Side chains at the interface of a nanobody and succinate dehydrogenase

Our target is succinate dehydrogenase from Rhodobacterales, possibly a single domain of it: MRLAVVLLAITSLLGCTTAQKDEFARNAAKSATSKVLVERYPGLPLEPAVNCVIDNANSTQILALATDSVTGPTESTVQIVSGILQKPETVQCLGVAAGQLLLGSRI

Our binder is a nanobody, numbered sequentially rather than by an antibody scheme, and it starts as: QVQLVESGGGMVQPGGSLRLSCAASGFNAEIYLSSWVRRAPGKGPEWVSTIFMIFRAPSYADSVKGRFTISRDNAKNTLYLQMNSLKPEDTALYYCATLIESGEIESIHWGQGTQVTVSS

Predicted starting complex, target first:
Amino acid sequence: MRLAVVLLAITSLLGCTTAQKDEFARNAAKSATSKVLVERYPGLPLEPAVNCVIDNANSTQILALATDSVTGPTESTVQIVSGILQKPETVQCLGVAAGQLLLGSRI
Amino acid sequence: QVQLVESGGGMVQPGGSLRLSCAASGFNAEIYLSSWVRRAPGKGPEWVSTIFMIFRAPSYADSVKGRFTISRDNAKNTLYLQMNSLKPEDTALYYCATLIESGEIESIHWGQGTQVTVSS
């Protein structure tokens, strides 16, 4: 009798697809990234900057950032974000985003 | 109060070079980023280039990559745009813009612009 209840609970927890797990990890990684950017990089346009970092992160970095969103930002979190920000692709992404914001301020 | 003044515009033949300057004054502010924006006759504004205070590599619009170089002299508080291999399509009014923070308030400041004309 008790074994059947446990089996039903287990099957409901295993319903996530790979795509849902990837989306969850990216959203969690955005949360950790946002905290680092607010604290260490206040001059960046926050929402586009978070997107630029995540879009230029590899899967290992995404997983590490997602893990840090649960435990809170650490120096490891800062080093991961800082490393991605040093990539030419990330800086180009940020420059485009900054340009769009500046153009919106000038009428 | 921060003021931005562009200079170095003028007339040049195709293939020529110009160096634009943007002098910043009235400092009691932290500069986060500086950009060049241009407006060609009859067109809307176009982003050209950005340099962030904290990053080594600047960024460029595809239309100017390899021909234009943004730089900053922190000792002079001056932003530069070196423009090489100029084309008639580069004819525009060029503005500098700077995002700064003063007293935890972020603000964007614009210069008045300097004209660049590329024609025979």

The site is mostly helical and hydrophobic, running from target V91 to R106, with a loop from Y41 to P45 alongside. The binder meets that loop with Y32 in CDR1 and I54 in CDR2. It covers the helical stretch with residues including F52 in CDR2, I108 in CDR3, and W47 and W110 in the framework. Every structure and every effect on binding here is computed, with nothing measured in a laboratory. We compare each design with the baseline, meaning the best one so far.

We begin with P58T in CDR2, which ranks higher and becomes the baseline. Proline and threonine both just graze target V91, but next door, binder S59 trades packing against target Q92 for a hydrogen bond to it. Binder L99 also gains target G43, while binder F55 loses target L85. Removing the rigid proline may let the loop settle differently.

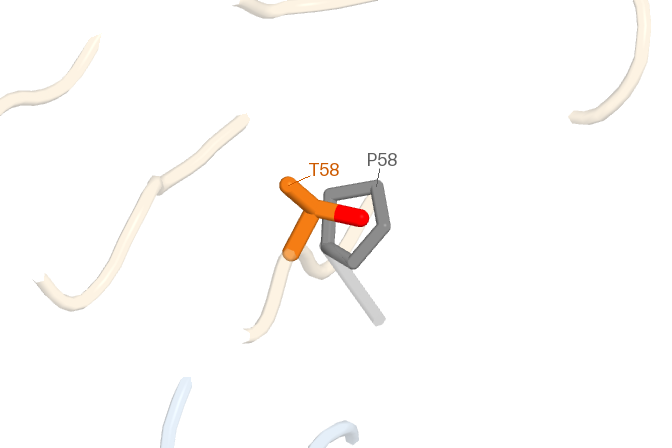
P58T is shown with the old side chain gray and the new one orange; target residues, otherwise blue, are too distant to appear. In every panel, a dashed line is a polar contact in that particular model; a bond that most other predictions lack is treated as absent in the text.

Pairing S35R in CDR1 with L99H in CDR3 gives a design that ranks far lower. In the baseline, S35 brushes target L102 and L99 rests on target G43. The variant has no reliable pose, so we can only suspect that a long, charged arginine fits poorly beside the target's leucine.

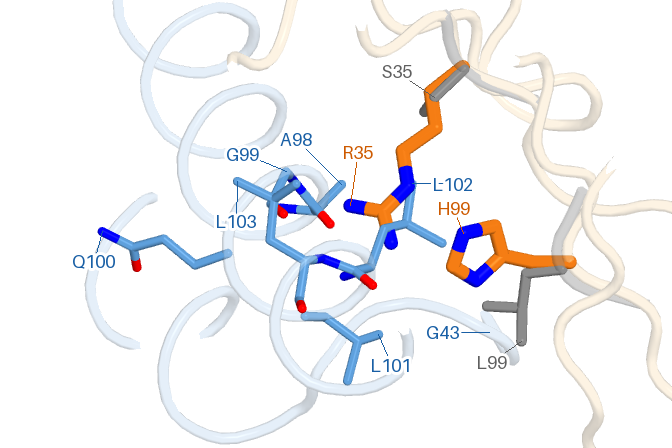
S35R and L99H are laid onto the baseline pose, near target G43 and A98 through L103.

With E30T in CDR1 and E104G in CDR3, the design ranks higher, and we keep both mutations. Neither position holds a steady contact with the target, before or after. The binder sheds negative charge, but the contacts do not explain the gain.

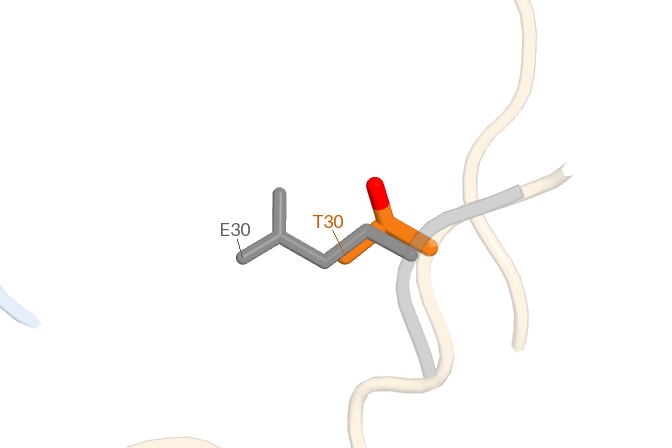
E30T is shown, with no target residue near enough to draw.

L33V, in CDR1, ranks far lower. Leucine lightly touches target G43, A98 and L102, whereas the shorter valine reaches only G43. Binder W110 also loses its hydrogen bond to target S105. Reach toward the helix seems to matter here, even though the original contacts are light.

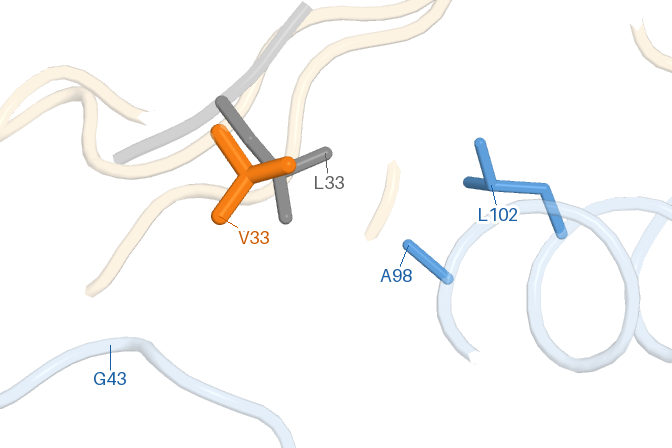
L33V appears beside target G43, A98 and L102.

Now take T50I and F52T in CDR2, which together rank far lower. In the baseline, T50 skims target G95 and A98, and F52 lies against target L44, L94, G95 and A98. Losing that broad ring is a plausible cause, but the variant cannot be placed with confidence, and either mutation could contribute.

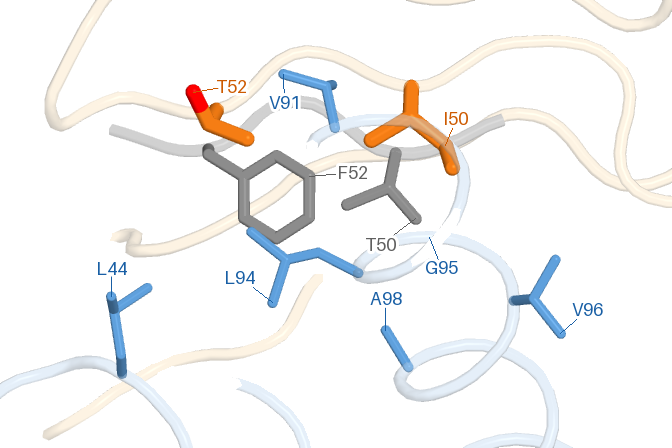
T50I and F52T are shown with target residues including L44, L94, G95 and A98.

The CDR3 mutation I108N ranks lower. Isoleucine packs against target L102, while asparagine only grazes L102 and S105, and binder W110 loses its hydrogen bond to that serine. A polar amide is probably a poor partner for the target's leucine.

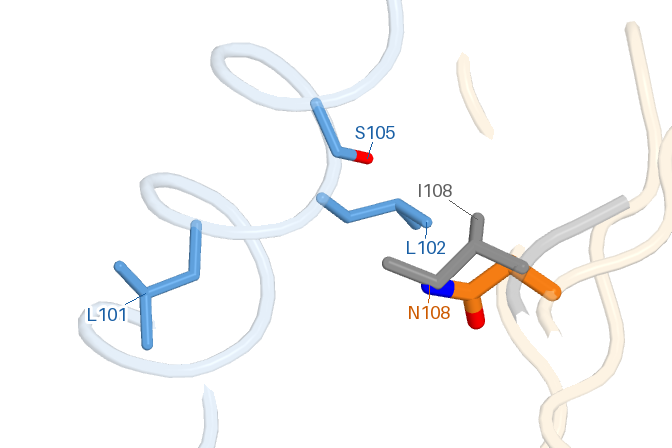
I108N is drawn with target L101, L102 and S105.

Combining F55I in CDR2 with L99R and I100T in CDR3 leaves the ranking about level, so the baseline stays. I55 keeps target Y41 but gives up L94, R99 loosens the contact with target G43, and position 100 has no steady contact either way. The hydrogen bond from binder W110 to target S105 goes too, which suggests that its loss alone does not explain the earlier drops.

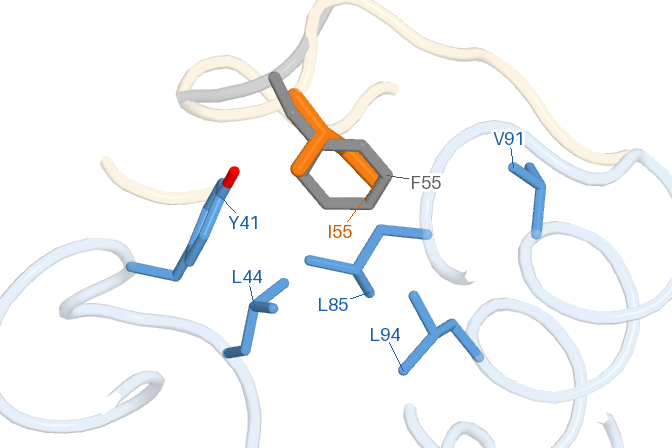
F55I is seen among target Y41, L44, L85, V91 and L94.

A design carrying T50W, F55W and S59Y, all in CDR2, ranks far lower. In the baseline, T50 sits near target G95, F55 lies on target Y41 and L94, and S59 touches target V91 and hydrogen bonds to Q92. Each replacement is bulkier, so crowding is plausible, though we have no dependable pose to check.

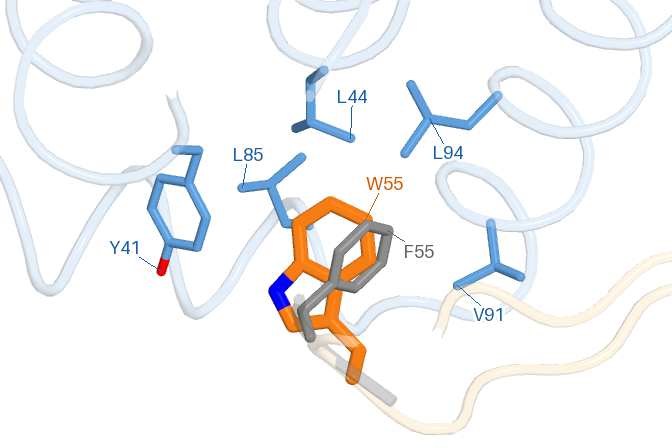
F55W is shown with target Y41, L44, L85, V91 and L94.

F52L in CDR2 with I108V in CDR3 ranks far lower. Of the ring's contacts, L52 keeps only target L94, while V108 still meets target L102 and adds S105. Binder F55 loses target L94, binder L99 loses target G43, and binder S59 loses its hydrogen bond to target Q92. New contacts from binder L33 to target A98 and from binder T50 to target G95 apparently do not compensate.

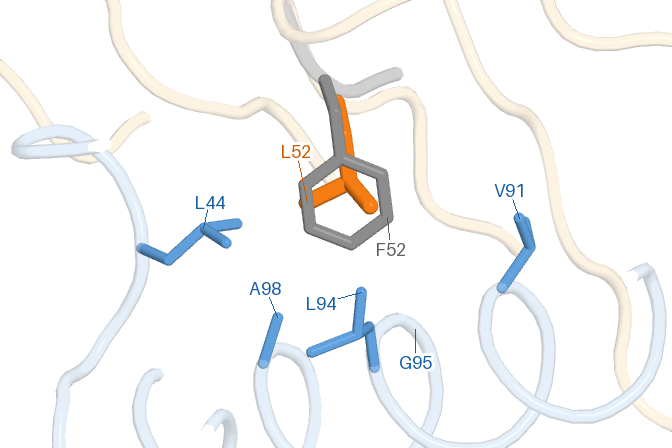
F52L appears with target L44, V91, L94, G95 and A98.

Next come Y32D, I54T and E101S, one in each CDR, and the design ranks lower. D32 keeps target G43 but loses P42, T54 leaves target Y41 and just brushes L44, and S101 gains a faint touch on target G43. Binder F52 and L99 lose packing as well. The target's loop seems to prefer larger, less polar partners.

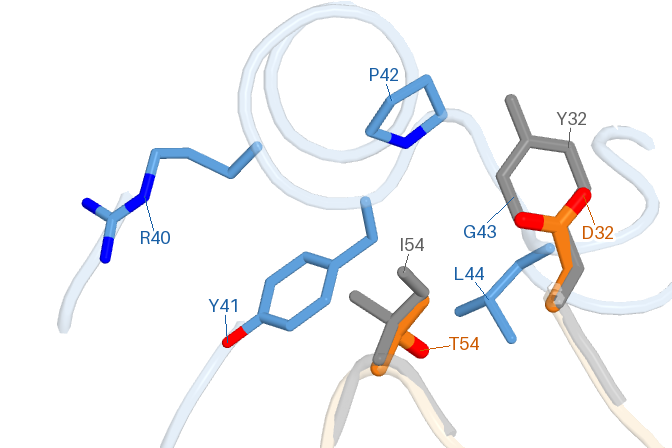
Y32D and I54T are shown beside target R40 through L44.

Together, Y32W, S59H and I108D rank far lower. They alter the residues that meet target P42 and G43, V91 and Q92, and L102, respectively, and no trustworthy pose emerges. A charge beside the target's leucine and the loss of the serine's hydrogen bond are both possible causes.

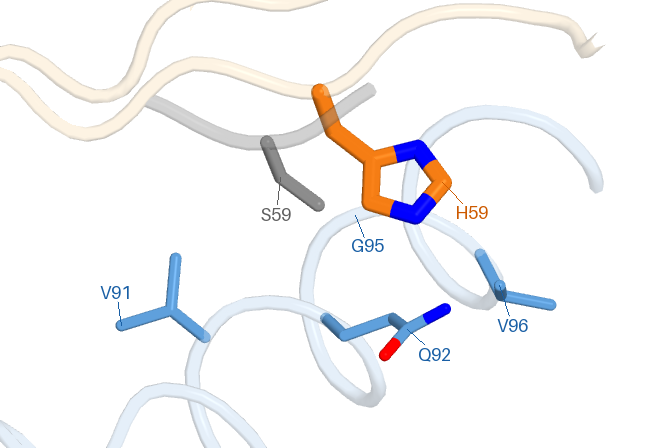
S59H is drawn with target V91, Q92, G95 and V96.

On its own, S35M in CDR1 ranks lower. Serine hardly reaches target L102, whereas methionine packs against A98, G99 and L102, and binder W110 gains target L103. However, binder A97 loses its contact with target L102. Methionine may be displacing a neighbor, so added contact need not mean a better fit.

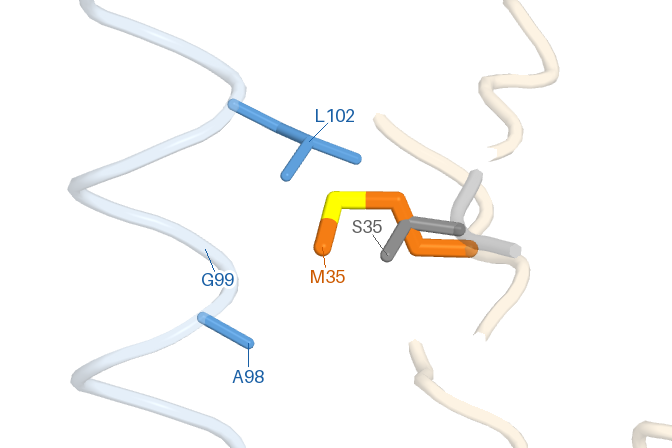
S35M appears beside target A98, G99 and L102.

With L33F, F55I and L99Y, one in each CDR, the design ranks higher and becomes the baseline. F33 packs against target A98, L101 and L102, where leucine made only light contacts, and position 99 moves from target G43 to L101. I55 keeps target Y41 without L94, and binder I54 gains target L44. Aromatic cover of the helix's leucines is a likely explanation, though no mutation can take the credit alone.

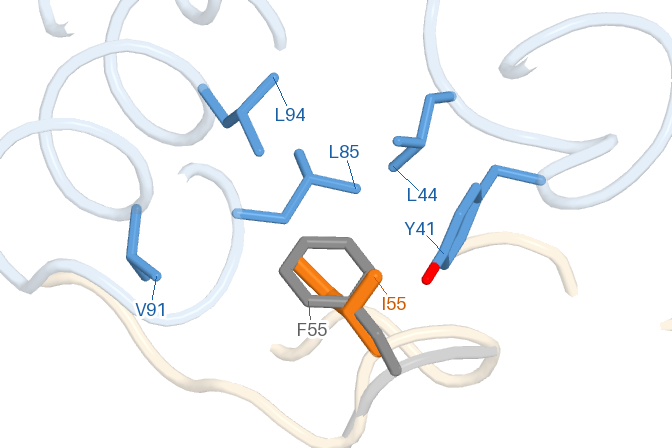
F55I is shown near target Y41, L44, L85, V91 and L94.

Y32D and F33Y, neighbors in CDR1, rank lower as a pair. Aspartate again loses target P42, and Y33 keeps target A98 and L102 but trades L101 for P45. Binder S59 also loses a hydrogen bond that it makes to the backbone of target V91 in this baseline. Both mutations add polarity, which may suit this nonpolar patch poorly.

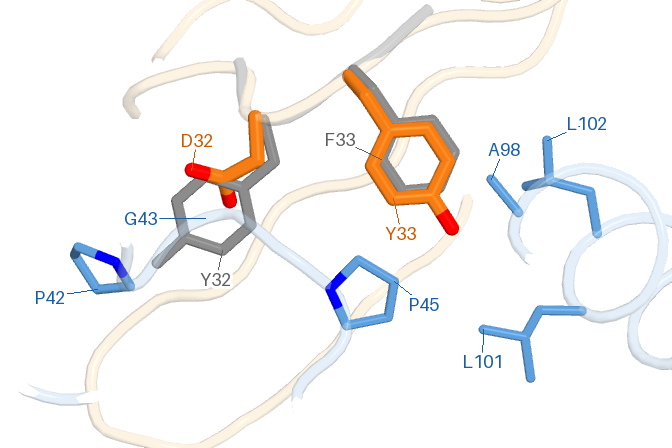
Y32D and F33Y are drawn with target P42, G43, P45, A98, L101 and L102.

The combination of Y32Q, F33L and S59Y ranks far lower. It removes the rings that cover target P42 and L101, and puts a large one where serine hydrogen bonds to target V91 and Q92. The pose is too uncertain to tell us which matters most.

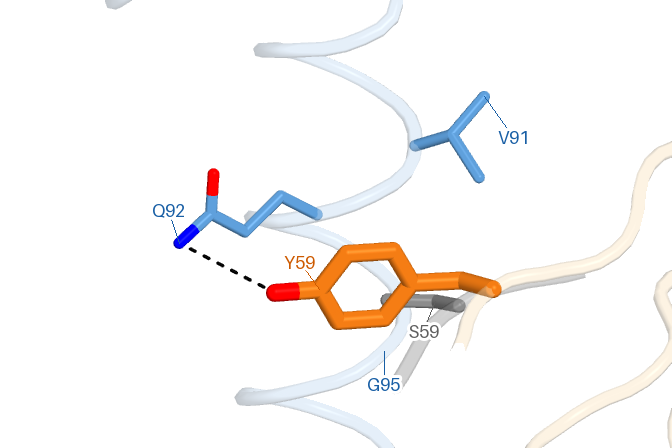
S59Y is seen with target V91, Q92 and G95.

F52L alone ranks about the same as the baseline, and is not carried forward. Leucine keeps target L94 but loses L44, G95 and A98, and binder S59 exchanges its hydrogen bonds for packing against target Q92. Binder T50 may compensate, since it now packs against target G95 and hydrogen bonds to its backbone. The earlier fall with F52L may therefore reflect I108V or the different baseline.

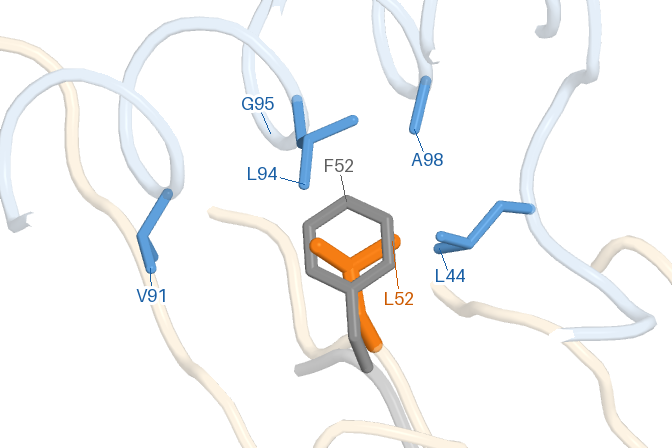
F52L is shown among target L44, V91, L94, G95 and A98.

When F52H comes with S59T in CDR2, the design ranks far lower. H52 retains only target L94, and T59 rests on target V91 and G95 without serine's hydrogen bonds, despite having a hydroxyl. Binder W47 loses target V96, and binder I54 loses target L44. Histidine's polarity and threonine's branching could both disturb the fit.

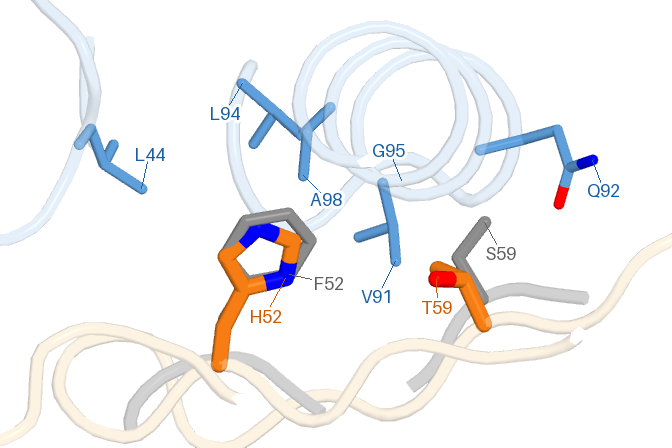
F52H and S59T appear with target L44, V91, Q92, L94, G95 and A98.

Making F33L, T58I and Y99R across the CDRs gives a design that ranks lower. L33 and R99 make only glancing contacts where the rings packed against target A98, L101 and L102, and binder I54 loses target L44. Position 58 grazes target V91 as before, so the lost aromatic packing is the likelier cause.

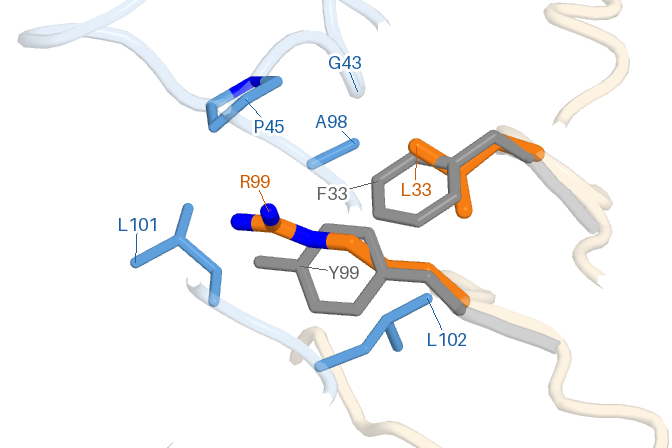
F33L and Y99R are shown with target G43, P45, A98, L101 and L102.

F52L paired with S59L ranks far lower. L52 again keeps only target L94, while L59 packs against target V91, Q92 and G95 but cannot replace serine's hydrogen bonds. Despite some new packing elsewhere, binder Y60 loses its backbone hydrogen bond to target Q92, and binder W47 loses target G95 and V96. Since F52L alone is about neutral on this baseline, the drop points to S59L, at least in this pairing.

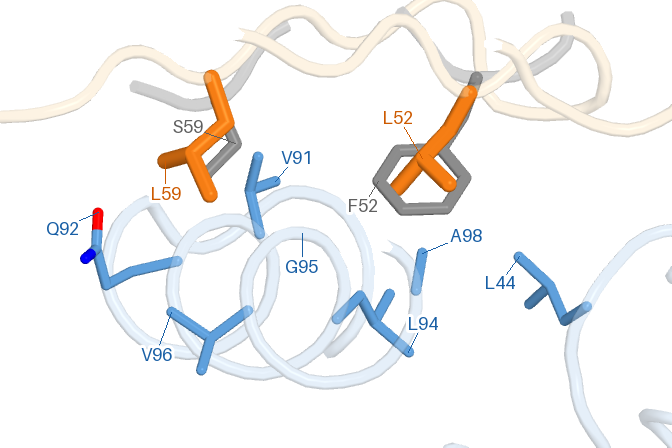
F52L and S59L are drawn with target residues including V91, Q92, L94, G95 and V96.

The best design overall carries E30T, L33F, F55I, P58T, L99Y and E104G. It ranks far higher than the start, and its interface is predicted with confidence.

Its sequence is: QVQLVESGGGMVQPGGSLRLSCAASGFNATIYFSSWVRRAPGKGPEWVSTIFMIIRATSYADSVKGRFTISRDNAKNTLYLQMNSLKPEDTALYYCATYIESGGIESIHWGQGTQVTVSS

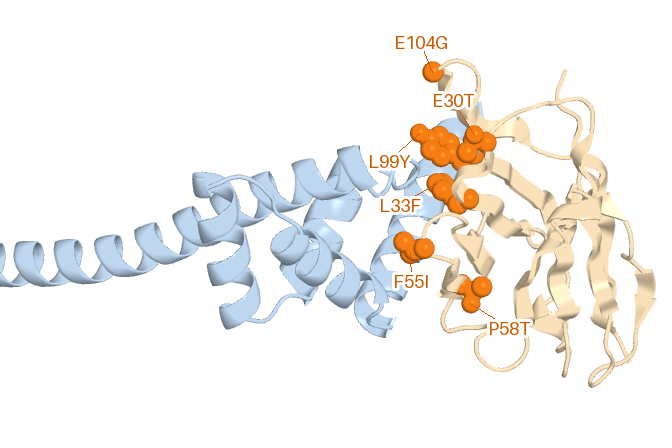
The whole complex shows the target in pale blue and the binder in pale orange, with side chains changed from the start as orange spheres.

So what does this target want? The predictions favor hydrophobic cover over target A98, L101 and L102, from aromatic residues at binder positions 33 and 99 and isoleucine at 108. Around these, the binder's framework residues V37, P45, W47 and W110 pack along the helical stretch, though none is varied here. At the target's loop, the favored partners are binder Y32 and I54. Position 52 does well with a hydrophobic side chain, phenylalanine or, in the best design's setting, leucine, and position 55 can do without a ring.

Beside target V91 and Q92, the predictions favor a small, hydrogen-bonding serine at binder position 59, with threonine over proline at 58. They also favor replacing the glutamates at 30 and 104 together, for reasons the contacts leave open. They argue against bulk at binder positions 35 and 59, a shortened side chain at 33, and polar replacements at 108, and, less certainly because the mutations come in groups, against polar replacements at 32, 52 and 54.